# Replacements in a nanobody against a Lactococcus DUF1934 family protein

Target, the DUF1934 family protein: MIKITIHNDIRIGTDKDSIHDVFFGEKKENSGKIILLYHNAADEKVLLKCDNKEVSMTRYTKPPTTMRFCTDKKTSFHYEGLGALSVLTKKLVINDKNNEVFLTYQLIQNTLKIGDYRMHVFWQEV

Starting nanobody, numbered sequentially: QVQLQESGGGLVQAGESLRLSCAASGGTFSLYSMGWFRQAPGKEREFVASIRAISNSKYAMDFVKGRFTISRDNSKNTLYLQMNSLKPEDTAVYYCAASRDRQGIDLILSKLYWGQGTQVTVSS

A model of the two together, with the target as the first chain:
């Protein structure tokens, strides 16, 4: 069993906030890729995959929703009810030896920036 | 799980005000982050404003900032959107949304429960 700690810093215009969440789940490793599996606060299954260039977060909605974070390109995903949203990843640090990932990114709808985000994921065996 | 019903839409003149309400049932209202979205004819539904569960942090997009105020009353299980200084470009169907997940900016990174929508029409 793995304890997963997620810290989010959020900025929309001049408004900002921080969120700390703790989840419990499983860690798997497959072909050099780290996979975290947990249930979020809405009881959705979440699959977080980390490799040396990309982090992806899949929420098992119907259909599943996957956000991809990589610095070499803007990515997009379809969100039911909203259409296409874009992810612009500004910084991505995967520190496997310390069991953590840092992300800085923006969410964009059409051409309108929704906000700036900083996410820290840390996991530990329990 | 949670069910949402919007009300308070209508036809108004530019410069006037409206207050939208969203009544929630099912689930524990105070644990949901809530938001307002709108969809103009021929356009995608877009985020307008949100209020986060527990902390009650409020967020609004720049195109409505200073004109629209989101609020909630947990004793009445009701979300509000006070819309002042309405413009013709605010004409849209307005949707209430709810989420139990607090990741990201409230409602965008989580499963959303949607209301049926209420029409707001602003004439020049």
């Amino acid at each position: 069993m793995i304890k997963i700690t997620i810290h989010n810093d959020i900025r929309i215009g001049t408004d900002k906030d921080s969120i700390h969440d703790v989840f419990f789940g499983e860690k798997k490793e497959n072909s050099g890729k780290i996979i975290l599996l947990y249930h979020n606060a809405a009881d959705e299954k979440v699959l977080l995959k980390c490799d040396n260039k990309e982090v992806s977060m899949t929420r098992y909605t119907k259909p599943p929703t996957t956000m991809r974070f990589c610095t070499d390109k803007k990515t997009s995903f379809h969100y039911e009810g909203l259409g296409a949203l874009s992810v612009l990843t500004k910084k991505l640090v995967i520190n496997d030896k310390n069991n953590e990932v840092f992300l800085t990114y923006q969410l964009i709808q059409n051409t309108l920036k929704i906000g700036d985000y900083r996410m820290h994921v840390f996991w530990q065996e329990v | 799980q949670v069910q949402l019903q919007e009300s308070g839409g209508g036809l108004v003149q530019a410069g006037e005000s409206l207050r939208l309400s969203c009544a929630a049932s099912g689930g524990t209202f105070s644990l949901y982050s809530m938001g307002w979205f709108r969809q103009a004819p021929g356009k995608e539904r877009e985020f307008v404003a949100s209020i986060r569960a527990i902390s009650n942090s409020k967020y609004a997009m720049d195109f409505v900032k200073g004109r629209f105020t989101i609020s909630r009353d947990n004793s009445k299980n009701t979300l509000y959107l006070q819309m002042n200084s309405l413009k013709p470009e605010d004409t849209a169907v307005y949707y209430c949304a709810a989420s139990r997940d607090r990741q990201g900016i409230d409602l965008i990174l989580s499963k959303l429960y949607w209301g049926q929508g209420t029409q707001v029409t602003v004439s020049s």

Every structure, and every gain, loss or lack of change described here, is computed rather than measured.

## Q103N+D106G

Q: What follows from shortening two side chains in the nanobody's CDR3 with Q103N+D106G?

A: Predicted binding is greatly improved, and this becomes the baseline. Binder N103 keeps the glutamine's hydrogen bond to target D21 and adds contact with I19. Binder D106 has no steady partner, whereas G106 forms a backbone hydrogen bond to target Y117. Glycine's flexibility may allow this, but neither replacement can be credited alone.

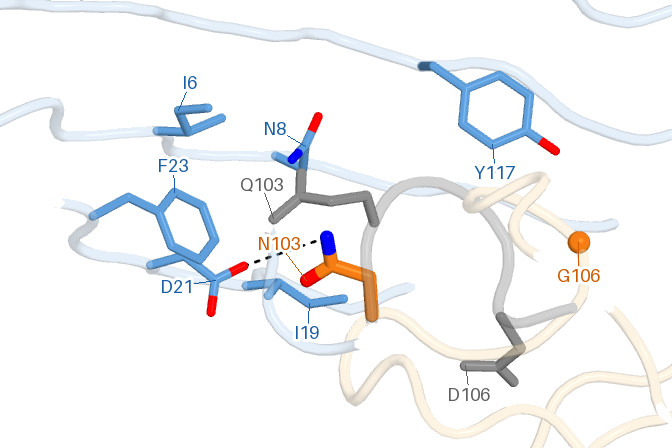
Q103N+D106G near target I19, D21 and Y117, with old side chains gray, new ones orange and target residues blue. Each close-up shows one of several predicted models, with close polar atoms joined by dashes; the text follows the consensus of the predictions, so the two can differ.

## S55G+S57K+L109N

Q: How does the design fare with S55G+S57K+L109N, spanning CDR2 and CDR3?

A: It is expected to be a stronger binder, and all three are carried forward. Binder S57 hydrogen-bonds to target D17; K57 lies against that acid, a plausible charge match, and bonds to the target's K16 backbone. Binder L109N trades contact with target M67 for a backbone hydrogen bond to R59. Binder position 55 remains without a steady partner.

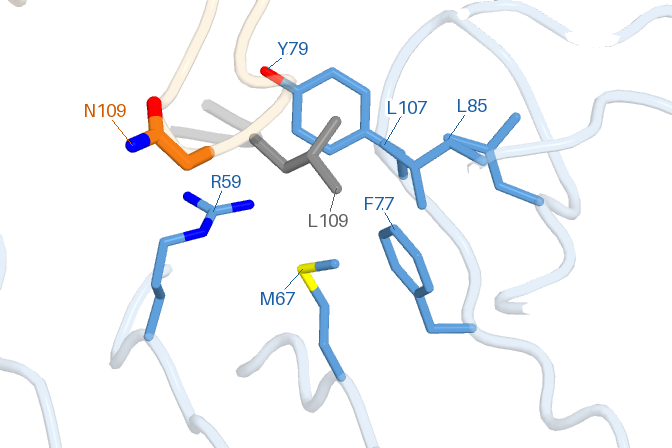
L109N beside target R59, M67 and Y79.

## I105V

Q: Does trimming CDR3 with I105V matter?

A: Predicted binding is essentially unchanged, so the baseline stays. Unlike the isoleucine, valine settles against target I10, I12, D17 and I19. However, binder G106 loses its bond to target Y117, so gains and losses may cancel.

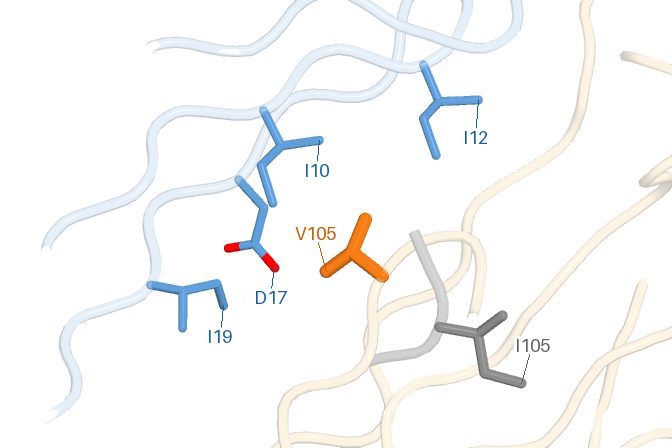
I105V among target I10, I12, D17 and I19.

## R52D+Y59P

Q: What does R52D+Y59P do in CDR2?

A: It sharply reduces predicted binding and is dropped. Reversing the charge at binder position 52 removes a salt bridge to target D17. Proline still touches target I12 and D17 but lacks the tyrosine's hydrogen bond to D17. Either loss could contribute.

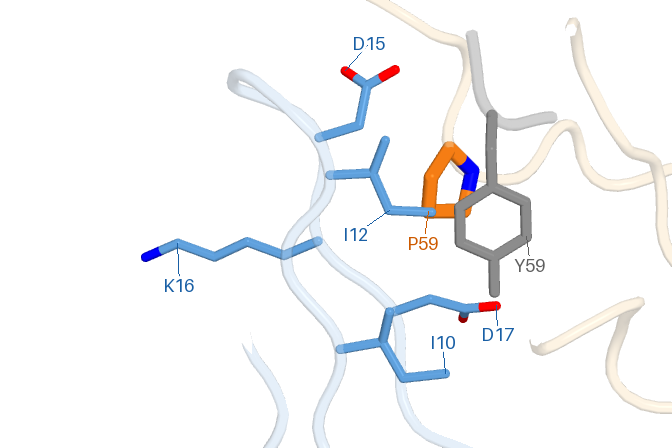
Y59P facing target I12, D15 and D17.

## K58R

Q: What comes of exchanging positive side chains in CDR2 with K58R?

A: Predicted binding holds about level, and the baseline keeps lysine. Both residues only graze target D15, which probably leaves arginine little to add.

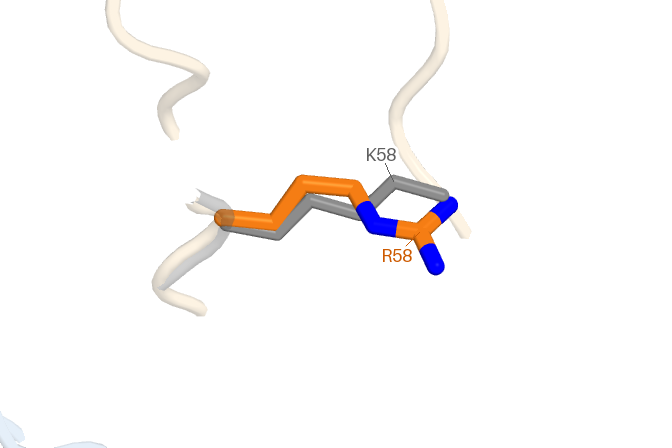
K58R, with no target residue close enough to draw.

## R100L+N103P+L107P

Q: How does CDR3 respond to R100L+N103P+L107P?

A: The variant is expected to be a much weaker binder and is set aside. Binder L100 retains contact with target A42, but P103 loses the hydrogen bond to target D21. Binder position 107 moves from target N8, I10, I19 and Y117 to Y79, L82 and L85. The prolines may distort the loop, since binder G106 also loses its backbone bond.

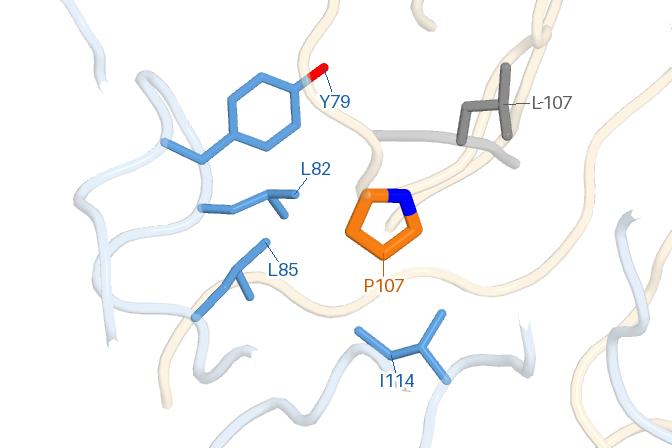
L107P near target Y79, L82 and L85, with the old binder laid onto the new pose.

## R52K+L107F+S110N

Q: What is the effect of R52K+L107F+S110N across CDR2 and CDR3?

A: Predicted binding is reduced, so the baseline stands. Binder K52 preserves the salt bridge to target D17, and binder N110 adds a hydrogen bond to target Y79. The bulkier F107 leaves the patch around target I10 for Y79 and its neighbours, while binder I108 loses target Y79 and L107. This rearrangement may be the cost, although no replacement is isolated.

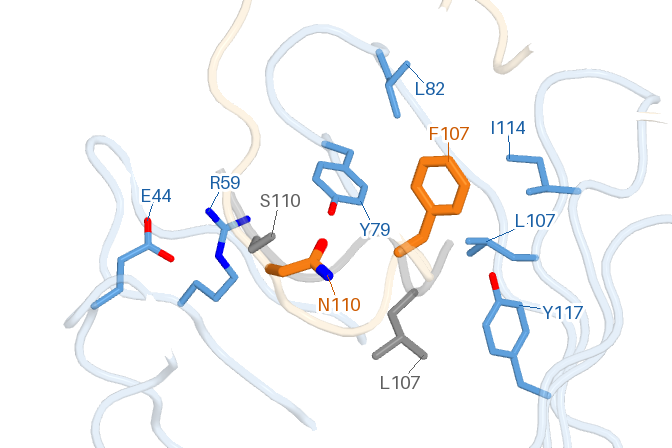
L107F+S110N near target R59, Y79, L82 and I114.

## R52P+K57D+D101V

Q: Where does replacing three charged loop residues through R52P+K57D+D101V lead?

A: Predicted binding falls steeply, and the variant is discarded. It cannot be placed reliably on the target, so its contacts are unknown. Binder R52 and K57 both engage target D17 in the baseline, and removing their positive charges plausibly hurts. Binder D101 only skims target A41 and A42.

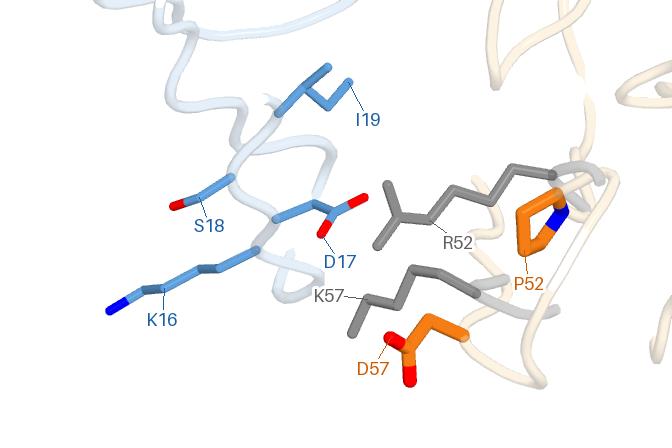
R52P+K57D near target K16, D17 and S18, with the variant laid onto the earlier design's pose.

## S110A

Q: What happens when S110A removes a hydroxyl from CDR3?

A: There is no appreciable change in predicted binding, and serine stays. This residue hydrogen-bonds to target Y79 through its backbone, which alanine also does.

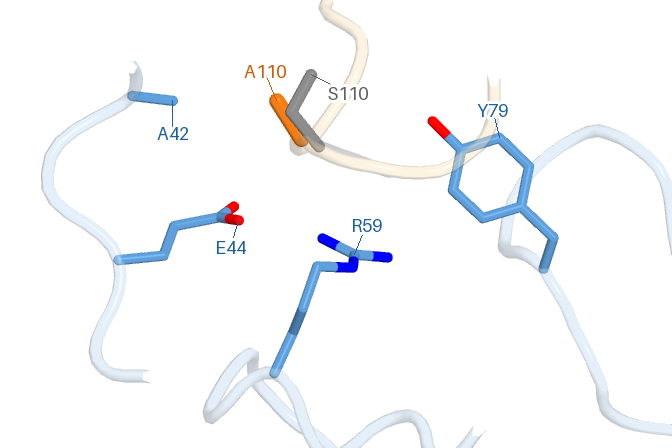
S110A beside target E44, R59 and Y79.

## I54D

Q: How does introducing an acid into CDR2 with I54D turn out?

A: Predicted binding is improved, making this the baseline. Neither residue steadily touches the target. Nearby, binder R52 gains a hydrogen bond to the target's S18 backbone and binder Y59 reaches target D15, while binder N103 loses its bond to target D21. The benefit may be indirect; the contacts do not settle its cause.

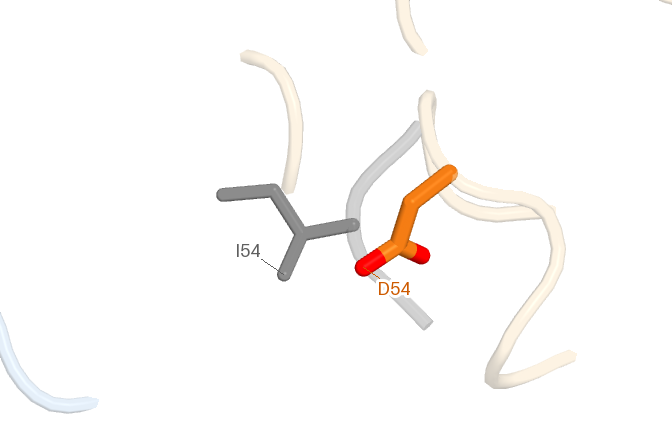
I54D, with no target residue within drawing distance.

## K58N+R100E+I108F

Q: What results from K58N+R100E+I108F in CDR2 and CDR3?

A: The variant is expected to bind about as well and is not adopted. Binder N58 still brushes target D15, and binder E100 touches target A42 as arginine does. Binder F108 keeps target Y79 and L107 and adds L82, L85 and I114. In this combination, wider hydrophobic contact brings no net gain.

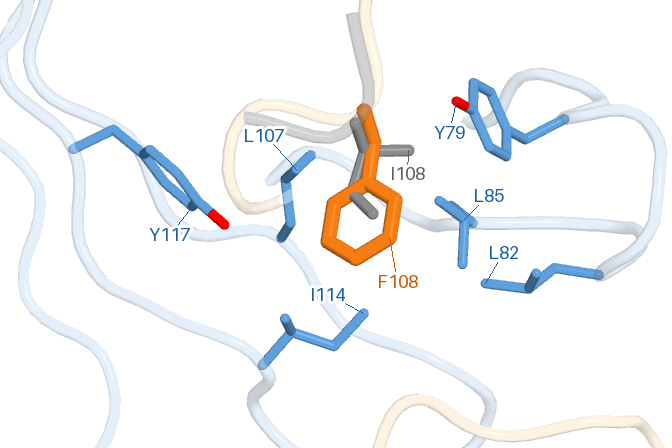
I108F among target Y79, L82, L85, L107 and I114.

## K58Y+L112M

Q: How does K58Y+L112M, again spanning both loops, compare?

A: A far weaker binder is predicted, so neither replacement is kept. Binder M112 retains the leucine's contact with target Y79. Binder Y58, unlike the peripheral lysine, engages target I12 and D17, while binder K57 loses target K16 and D17 and binder R52 loses target S18. Tyrosine may displace its neighbours, though methionine could share the blame.

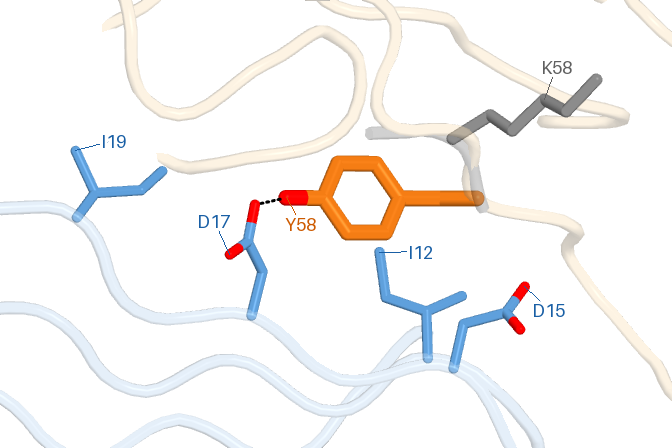
K58Y near target I12, D15 and D17.

## K57E

Q: What does reversing a CDR2 charge with K57E do?

A: Predicted binding is greatly reduced, and lysine remains. Glutamate still lies against target D17, now pairing like charges, and the hydrogen bond to the target's K16 backbone disappears. Repulsion is a likely explanation, consistent with the earlier variant containing K57D.

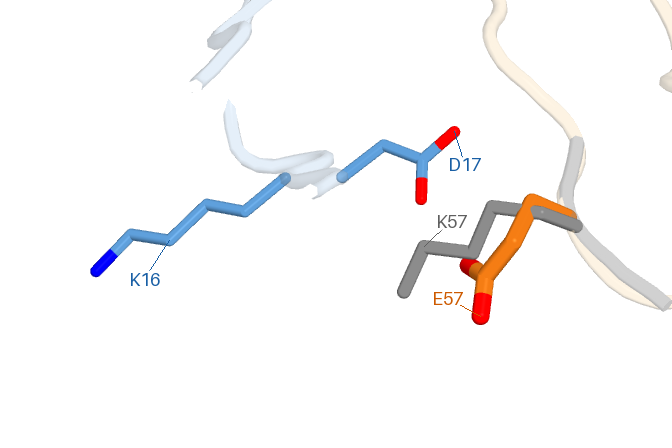
K57E beside target K16 and D17.

## N103P

Q: How does N103P in CDR3 fare alone?

A: It is expected to give a much weaker binder and is rejected. Proline keeps contact with target I19 and adds I10. The baseline already lacks the bond to target D21, so that loss cannot be responsible. Proline's rigidity may shift the interface, as binder R52, A60 and R100 each lose a contact.

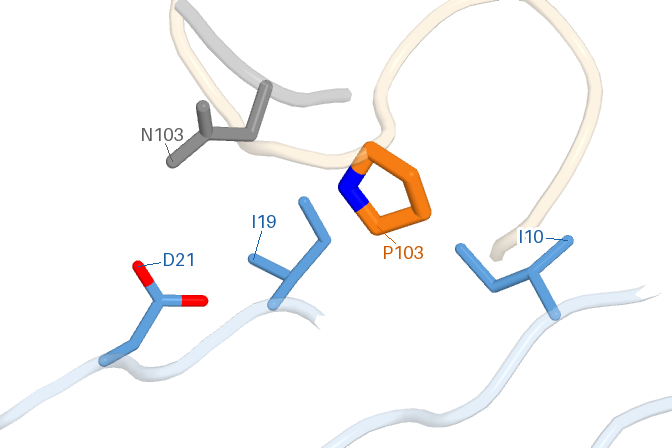
N103P near target I10, I19 and D21.

## L112S

Q: What follows from placing a small polar residue in CDR3 with L112S?

A: Predicted binding drops substantially, and the baseline is retained. Binder L112 rests against target Y79, whereas serine merely grazes target E80. Losing nonpolar cover for the tyrosine is the probable cost.

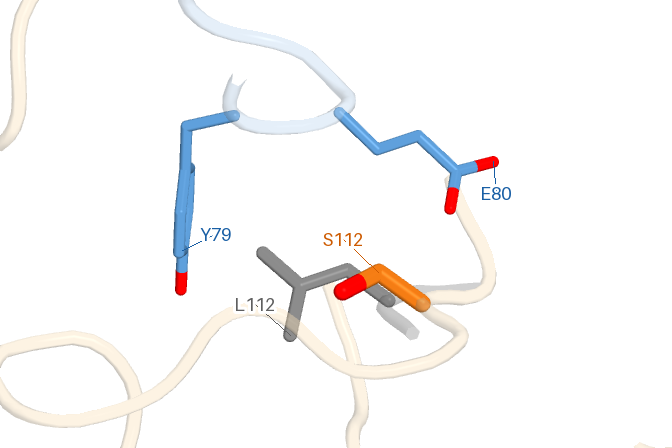
L112S beside target Y79 and E80.

## What this target wants from a binder

The best design carries I54D+S55G+S57K+Q103N+D106G+L109N and is expected to be a much stronger binder than the starting nanobody.

Final sequence: QVQLQESGGGLVQAGESLRLSCAASGGTFSLYSMGWFRQAPGKEREFVASIRADGNKKYAMDFVKGRFTISRDNSKNTLYLQMNSLKPEDTAVYYCAASRDRNGIGLINSKLYWGQGTQVTVSS

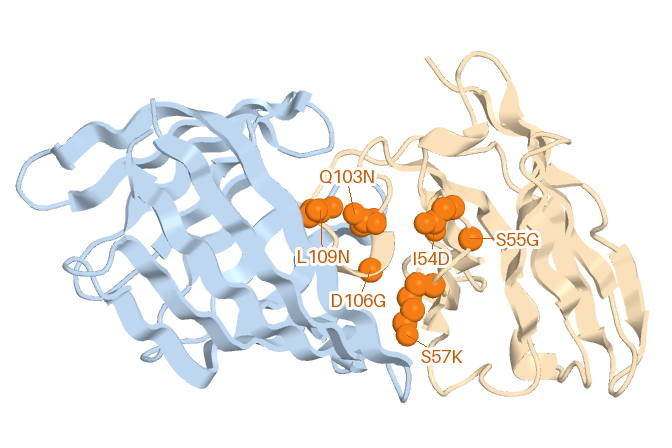
The final complex, with the target pale blue, the binder pale orange and side chains differing from the start as orange spheres.

Opposite the target's acidic D15 and D17, the predictions favor positive charges and hydrogen-bond donors, supplied by binder R52, K57, Y59 and framework K65. The evidence is clearest at position 57, since 52 and 59 change only in combinations and 65 is untested. Aspartate is favored at binder position 54, which makes no steady contact.

In CDR3, the predictions favor N103 together with G106, near target I19 and Y117, and aliphatic side chains on the hydrophobic surfaces: binder L107 against target I10 and I19, and binder I108 and L112 against target Y79. Binder position 108 appears to accept phenylalanine, and 110, which bonds through its backbone, accepts alanine.

The predictions argue against an acid at binder position 57, proline at 103 and serine at 112, and less certainly against tyrosine at 58 or proline or phenylalanine at 107. Added contacts alone do not ensure better predicted binding, especially when existing ones are lost.